Designing an antibody against an archaeal HxlR-type protein

The surface in question had two neighboring parts: a largely hydrophobic patch built around beta strands, and a helix face carrying both acidic and basic side chains. It belonged to an HTH hxlR-type domain-containing protein from a Thermoprotei archaeon, and the binder covering it was an antibody Fv. Every structure and outcome here was computed, and none came from a binding measurement.

Target sequence: MKREFWRALRVAEPFTASYIYEILLEISKGPKRFVDLKEACPNEKTRSKRLKELLRKQLIKAVVLEDPFNRPRIFYVLTEKGDRVLSALRKLREVCVEKG

Starting Fv: VH: EVQLQESGPSLVKPSQTLSLTCSVTGDSVSSSRWSWIRKFPGNKLEYMGYISPDGLTNYHPSLKSRISITRDTSKNQHYLQLSSVTTEDTATYYCANFFSDYWGEGTLVTVSA VL: DIVLTQSPATLSVTPGDSVSLSCRASQSVSPALHWYQQKSHESPRLLIKYVSVLESGIPSRFSGSGSGTDFTLSINSVETEDFGMYFCQQNLNHQYTFGGGTKLEIK

Predicted complex (target, then binder):
């Protein structure tokens, strides 16, 4: 693993921030509620912050299902841009740990 | 505009491998997720699997032992291979993008002795 | 596996009628439920994604609703171009399945 490579990744830091890859990976499997992402990002404050960043960058979007008898349910879904970023991050991780 | 076109043999014998090509224009095969779907006689659709931009695949569990989805980025194509076919694999095969707003025209493959 | 059951199997209507097509899932799939149209000799066409989000270029006479296990595609004032097959599809947990379809035909 090369420390210079990880340092260079800081210029792309919005996409390489902690838990971004793990959260995107889970959402890529299907729509997720906030609580469904606990194992990807256990700290709720961090999880909330990361989801806000992903929404602002349009890597995910929120789908809201209304229910007259219950609170609305919010689901996060992957966008096409989010899928491309996830794939790029996966390739970067492979290069970062590359032995060949 | 994205366009998809399937190609391959229309007749395959039992126990052989079905091989189909999807040619993509208007987008890079490596920048999107691409799917294969088939429609059986009687109008039943089955989602077979996909290949993601980084080359990882996901397959329907009932097909996992027989299916392979691959790609060639230099030709901008992706491929379906289905081994050990039987007459139950007779269907119209479609390629589509993952978000399913672009589909190929479909190709009928008949599996018959 | 998640089974999607569509009803009715066939629906015969006159242009101008308003109709509803049902899709019921064997377990909750919200919001991972989508609707496709397939006309004769054509490929499937995405109409509605995530229960109720109309795909770009699809006429506003199409709408979707539902939650949990029960979902509905509605067509307000059917036009002659709307006849064909309609499929629901779910994509929860990477095991995507389609319903058996509803044929919308002219009376």
């Amino acid at each position: 693993m090369k420390r210079e490579f990880w340092r260079a990744l800081r210029v792309a830091e919005p996409f390489t921030a902690s838990y971004i890859y793990e959260i995107l990976l889970e959402i890529s499997k299907g729509p997720k509620r906030f609580v469904d992402l606990k194992e990807a990002c256990p700290n709720e404050k961090t999880r909330s912050k990361r989801l806000k960043e992903l929404l602002r960058k349009q890597l995910i979007k929120a789908v809201v299902l209304e229910d007259p008898f219950n609170r609305p349910r919010i689901f996060y879904v992957l966008t096409e841009k989010g899928d491309r970023v996830l794939s790029a991050l996966r390739k970067l991780r492979e290069v970062c740990v590359e032995k060949g | 505009e994205v366009q998809l076109q399937e190609s391959g043999p229309s007749l395959v014998k039992p126990s052989q491998t079905l091989s189909l090509t999807c040619s993509v224009t208007g987008d890079s095969v490596s920048s999107s997720r691409w799917s294969w779907i088939r429609k059986f006689p009687g109008n039943k659709l089955e989602y077979m699997g996909y290949i993601s931009p980084d080359g990882l695949t996901n397959y329907h569990p009932s097909l996992k032992s027989r299916i392979s989805i691959t790609r060639d980025t230099s030709k901008n194509q992706h491929y379906l291979q289905l081994s050990s076919v039987t007459t139950e694999d007779t269907a119209t095969y479609y390629c589509a993008n993952f978000f399913s707003d672009y589909w190929g025209e479909g190709t009928l493959v008949t599996v018959s002795a | 596996d998640i089974v999607l059951t569509q009803s009715p199997a066939t629906l015969s209507v006159t242009p101008g009628d308003s109709v509803s097509l049902s899709c019921r899932a064997s377990q909750s799939v919200s919001p991972a439920l989508h609707w496709y149209q397939q006309k004769s000799h054509e490929s499937p066409r995405l109409l509605i994604k995530y229960v109720s989000v109309l795909e770009s270029g699809i006429p506003s006479r199409f709408s979707g609703s539902g939650s949990g296990t029960d979902f509905t595609l509605s067509i307000n004032s059917v036009e002659t171009e709307d006849f064909g097959m309609y499929f629901c599809q779910q994509n929860l947990n990477h095991q995507y399945t389609f319903g058996g379809g509803t044929k919308l035909e002219i009376k």

Numbering runs sequentially along each chain, without an antibody numbering scheme. Binder residues are marked VH or VL, and the others belong to the target.

At the start, VL covered the hydrophobic patch. VL P31 rested on target P31, L65 and F75, and VL Y50 on target P31, V63 and V77, while CDR-L3 reached target K29. VH took the helix, where VH R33 formed a salt bridge with target D83, VH D54 formed another with target R90, and VH F99 lay against target E80. Each variant was compared with the parent sequence, meaning the best design up to that point.

1. VH P53A + VL Y50I ranked lower than the parent sequence. VH P53, in CDR-H2, had rested on target D83 and S87, and VL Y50, in CDR-L2, had covered part of the hydrophobic patch. The variant could not be placed reliably on the target. Both mutations removed a ring from the interface, which may have cost packing, but their effects could not be separated.

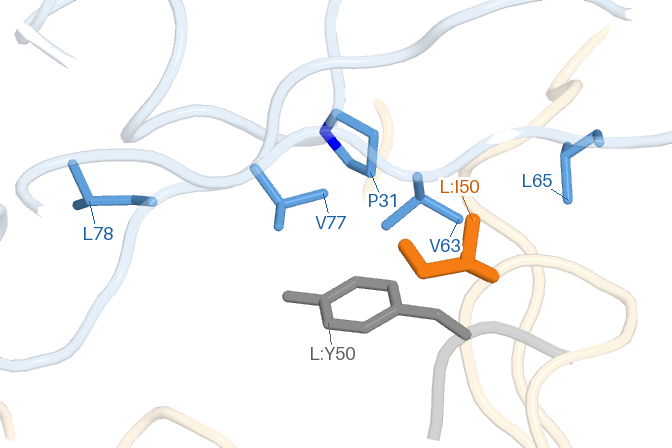
VL Y50I near target P31, V63, L65, V77 and L78, with the old side chain in gray, the new one in orange and target residues in blue. The close-ups each come from a single predicted structure, whose polar contacts are dashed; some don't hold up in repeat predictions, and the text doesn't count them.

2. With VL H94D, predicted binding was essentially unchanged. The histidine in CDR-L3 had leaned on target K29, and the aspartate kept that contact and added a hydrogen bond between the two backbones. An acid beside a lysine might seem attractive, but no salt bridge appeared. The parent sequence stayed as it was.

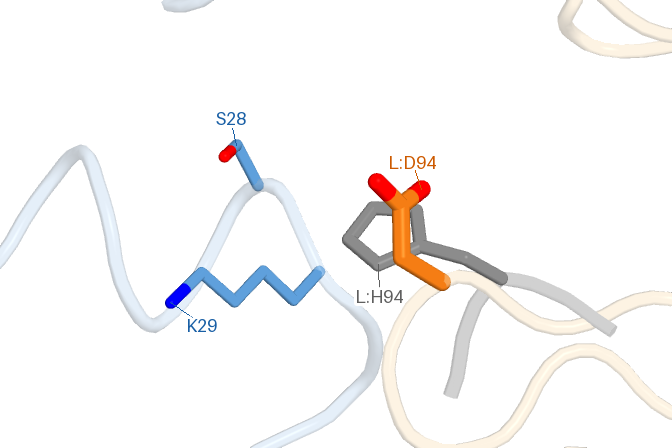
VL H94D beside target S28 and K29.

3. VL A32V was computed to be strongly unfavorable. The alanine in CDR-L1 had sat against target P31, and with valine there was no dependable model of the complex. Since this was a single mutation, we could infer that the position had little room for a branched side chain.

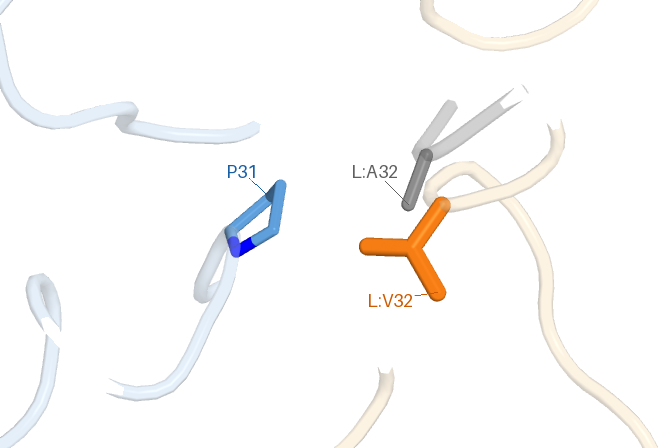
VL A32V next to target P31.

4. For VH S31A + VL P31Y, predicted binding was improved. VH S31, in CDR-H1, had only grazed target R84, whereas the alanine hydrogen-bonded to it through its backbone. The tyrosine in CDR-L1 kept the proline's contacts with target L65 and F75 and reached target R73 in place of target P31. Elsewhere, VH S32 gained a hydrogen bond to target E80, although VL N93 lost its backbone bond to target K29. A broad aromatic ring plausibly suited the leucine and phenylalanine beside it, but either mutation could have supplied the gain. Both entered the parent sequence.

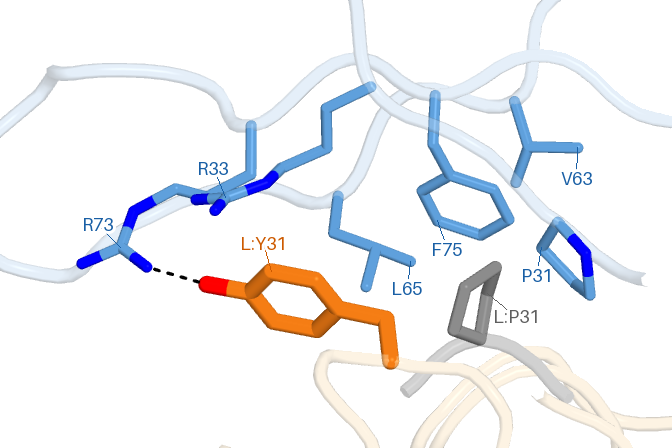
VL P31Y among target P31, R33, V63, L65, R73 and F75.

5. VH P53R + VL Y31F ranked far lower. The proline had been against target D83 and the tyrosine against target L65, R73 and F75, and the variant had no trustworthy binding arrangement. Arginine might have been too bulky for the proline's place, even with an acid nearby. Phenylalanine lacked only the tyrosine's hydroxyl, but this pair could not tell us whether that mattered.

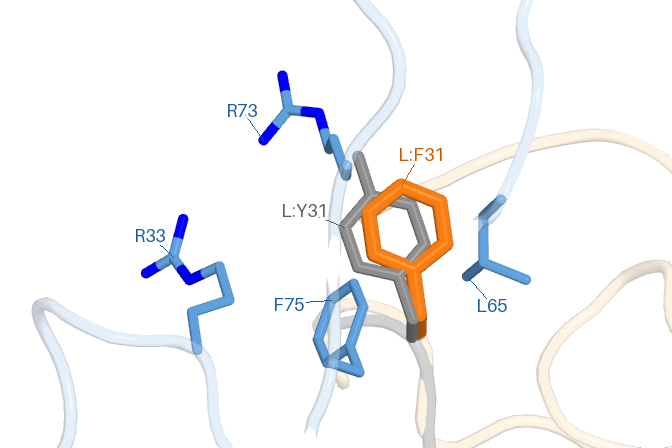
VL Y31F with target R33, L65, R73 and F75.

6. Predicted binding was much weaker for VH S52L + VL N93H. Both original residues had made only glancing contact, VH S52 in CDR-H2 with target R90, and VL N93 in CDR-L3 with target K29 and K32. Even so, the variant found no convincing position on the target. The old contacts did not explain so large a loss, though larger side chains may have crowded the loops.

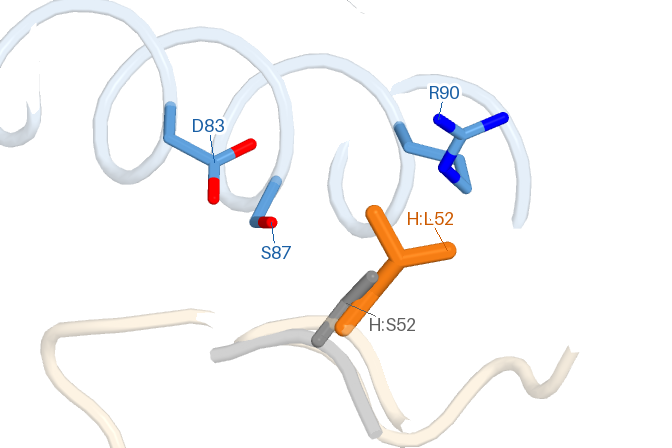
VH S52L near target D83, S87 and R90.

7. VH S32R + VL Y50N was computed to be unfavorable. The arginine turned the serine's hydrogen bond with target E80 into a salt bridge, but it also brought a positive charge close to target R84. The asparagine only brushed target P31 and V77, where the tyrosine had packed against those residues and against target V63 and F75. VH A31 also lost its bond to target R84. The likely lesson was that a new salt bridge did not offset nearby repulsion and a poorly covered hydrophobic patch.

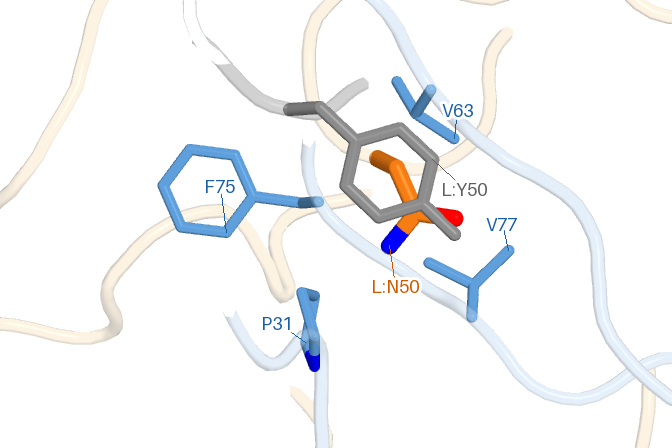
VL Y50N facing target P31, V63, F75 and V77.

8. VL Y50W ranked far higher. The tryptophan kept the tyrosine's contacts with target P31, V63 and V77, gave up target F75, and extended to target K61 and L65. The Fv shifted on the target as well. VL Y31 left target R73, settled against target P31 and hydrogen-bonded to the backbone of target E66, while VH P53 moved from target D83 to S87. Here a single mutation earned the credit, probably because the larger ring fitted the patch better and reseated its neighbors. That reading also agreed with the lower ranks of the variants carrying isoleucine or asparagine here. VL W50 joined the parent sequence.

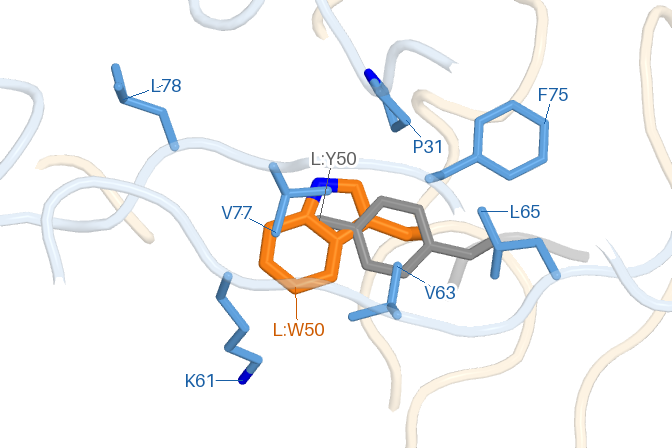
VL Y50W against target P31, K61, V63, L65, F75, V77 and L78.

9. With VH S52N + VL Y31R, predicted binding was sharply reduced. The serine had scarcely reached target S87, but the tyrosine had packed against target P31, L65, E66 and F75, besides bonding to the E66 backbone. No reliable complex emerged for the variant. A flexible, charged arginine was probably a poor substitute for a ring among those mostly nonpolar neighbors, although enlarging VH S52 may also have contributed.

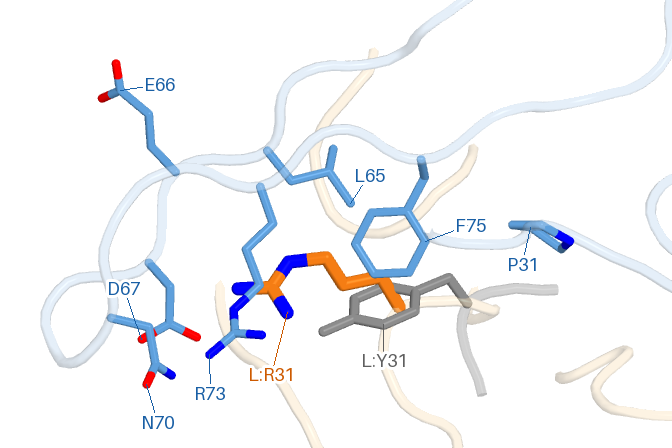
VL Y31R amid target P31, L65, E66, D67, N70, R73 and F75.

10. VL S52P + VL L92I fell far lower in rank. In CDR-L2, the proline packed against target L65, where the serine had only skimmed target V64 and L65. In CDR-L3, the isoleucine stayed on the fringe near target K29, much as the leucine had. Meanwhile, VL W50 lost contact with target V63. Proline may have bent the loop carrying that tryptophan, but the contact changes were modest for such a drop.

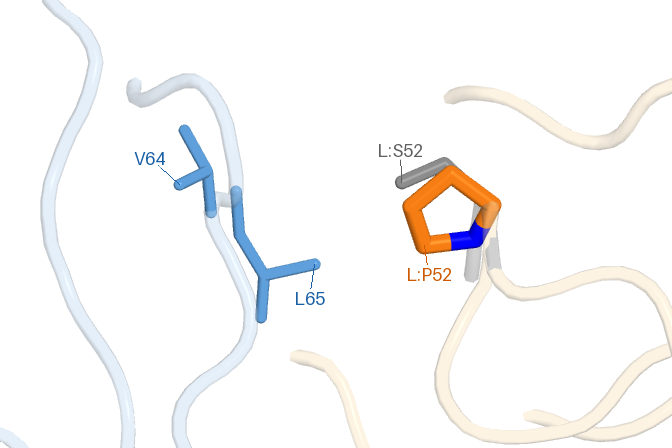
VL S52P beside target V64 and L65.

11. VH F98L gave stronger predicted binding. The phenylalanine in CDR-H3 had lain against target D83, whereas the leucine made no lasting contact with the target. Its neighbor, VH F99, now reached target L78 and D83. So the benefit seemed indirect, with a smaller residue letting the adjacent ring settle more fully against the target. The mutation was carried into the parent sequence.

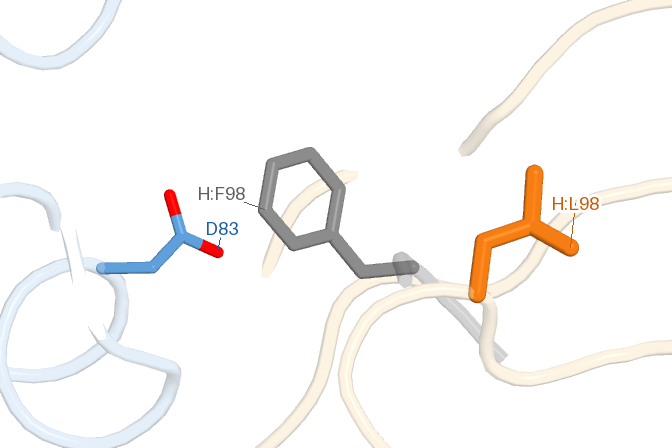
VH F98L near target D83.

12. The pair VH F99N + VL V53D was computed to be highly unfavorable. The phenylalanine had spanned target L78, T79, E80 and D83, and the asparagine retained only E80. In CDR-L2, the aspartate exchanged the valine's packing on target V63 for a salt bridge with target K61. VL W50 also came off target L65, and VL Y31 traded its bond to the target E66 backbone for one to target R73. The new polar contacts apparently could not repay the lost nonpolar packing.

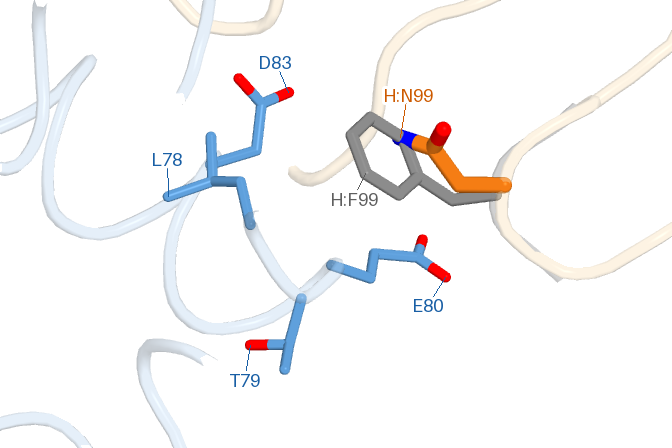
VH F99N with target L78, T79, E80 and D83.

13. VH R33H + VH L56E ranked much lower. The arginine in CDR-H1 had supplied the salt bridge to target D83, while the leucine in CDR-H2 had hardly met target R90. The variant's placement was too uncertain to read new contacts from it. Histidine is shorter and usually neutral, so losing the salt bridge was a reasonable explanation, though the added glutamate could not be ruled out.

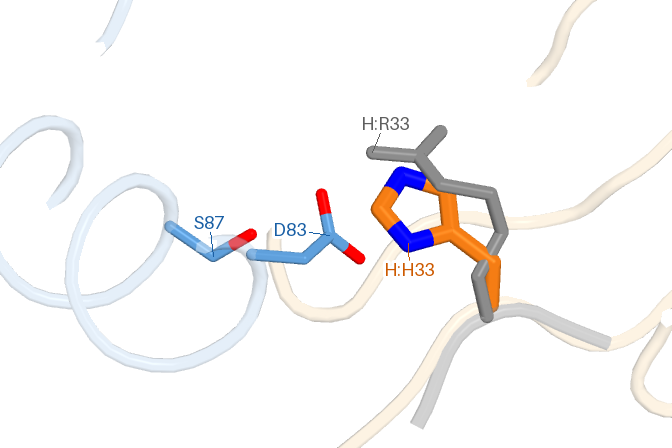
VH R33H near target D83 and S87, with the variant overlaid on the parent's pose.

14. Predicted binding dropped steeply with VH D54P + VH L56I. The aspartate had packed against target S87 and K91 and paired with target R90, but the proline touched only S87. The isoleucine, like the leucine, stayed at the edge of target R90. Farther away, VH F99 lost target L78 and VL Y31 lost target E66. Removing an acid from this basic stretch of helix was the likelier cause, perhaps compounded by proline's constraint on the loop.

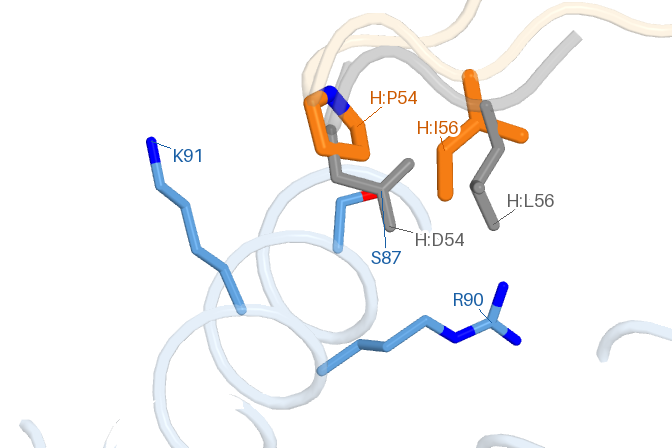
VH D54P and VH L56I opposite target S87, R90 and K91.

15. For VH S100N + VL Y31Q, predicted binding was weaker. In CDR-H3, the asparagine hydrogen-bonded to target E80, which the serine had merely approached. The glutamine still touched target P31, L65 and F75, but lost the tyrosine's packing and backbone bond at target E66. VL W50 also slipped off target L65, and VL V53 off target V63. The looser fit on the hydrophobic patch seemed to outweigh the added hydrogen bonding.

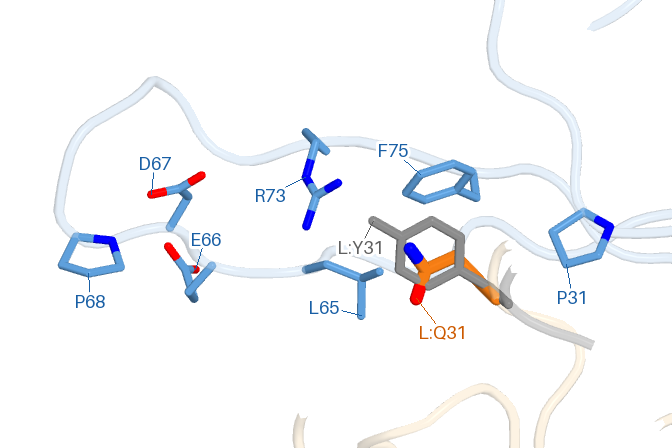
VL Y31Q with target P31, L65, E66, D67, P68, R73 and F75.

16. VL N93D ranked about level with the parent sequence. The asparagine had by then regained its backbone hydrogen bond to the backbone of target K29, and the aspartate kept it. A main-chain contact would be expected to tolerate such a similar side chain, and the new charge formed no salt bridge. The mutation was not kept.

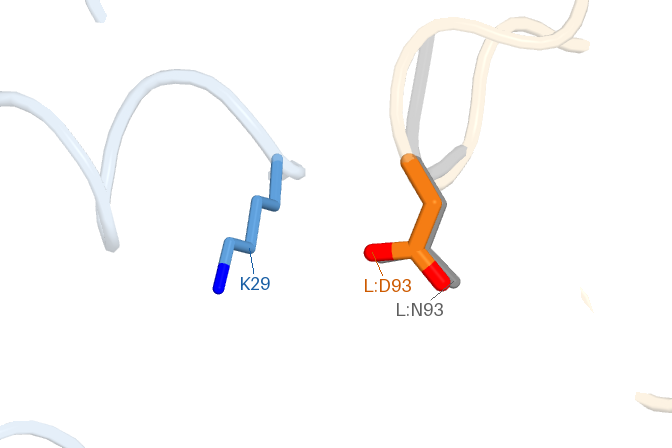
VL N93D beside target K29.

The best design overall was therefore variant 11, which carried VH S31A + VH F98L + VL P31Y + VL Y50W. It ranked far higher than the starting Fv, and its interface was predicted with confidence.

Final Fv: VH: EVQLQESGPSLVKPSQTLSLTCSVTGDSVSASRWSWIRKFPGNKLEYMGYISPDGLTNYHPSLKSRISITRDTSKNQHYLQLSSVTTEDTATYYCANLFSDYWGEGTLVTVSA VL: DIVLTQSPATLSVTPGDSVSLSCRASQSVSYALHWYQQKSHESPRLLIKWVSVLESGIPSRFSGSGSGTDFTLSINSVETEDFGMYFCQQNLNHQYTFGGGTKLEIK

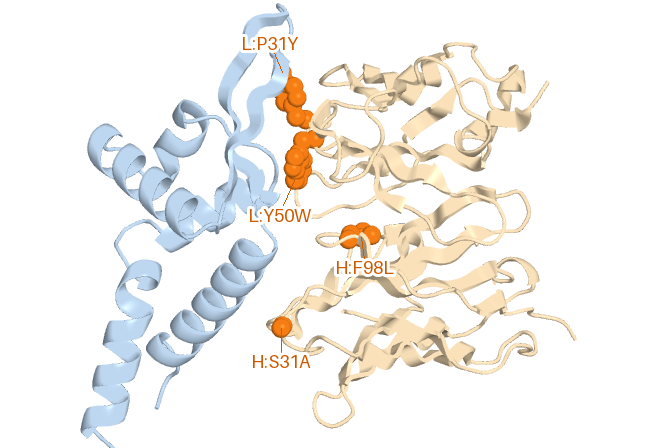
The whole final complex, with the target in pale blue, the binder in pale orange and side chains that differ from the start as orange spheres.

So what did this target want from a binder? On the hydrophobic patch, the predictions favored broad aromatic side chains. The clearest case was tryptophan at VL 50, over target P31, V63, L65 and V77. They also favored tyrosine at VL 31, packing against target L65 and F75 and bonding to the target E66 backbone, though that position was only ever changed alongside another. Close by, the preferred designs kept a small alanine at VL 32 and a nonpolar valine at VL 53.

On the helix, the predictions favored matched charges, with VH R33 opposite target D83 and VH D54 opposite target R90. Beside them, VH S32 and VH N97 hydrogen-bonded to target E80, and the ring of VH F99 spanned target L78, T79, E80 and D83, with leucine preferred over a second ring at VH 98.

The predictions argued against trading nonpolar packing for polar contacts, and against a larger residue at VL 32. Less certainly, because the mutations came in pairs, they also disfavored enlarging VH S52, replacing VH P53, or putting proline at VH 54 or VL 52. Acids at VL 93 or VL 94, near target K29, were tolerated but brought no predicted gain.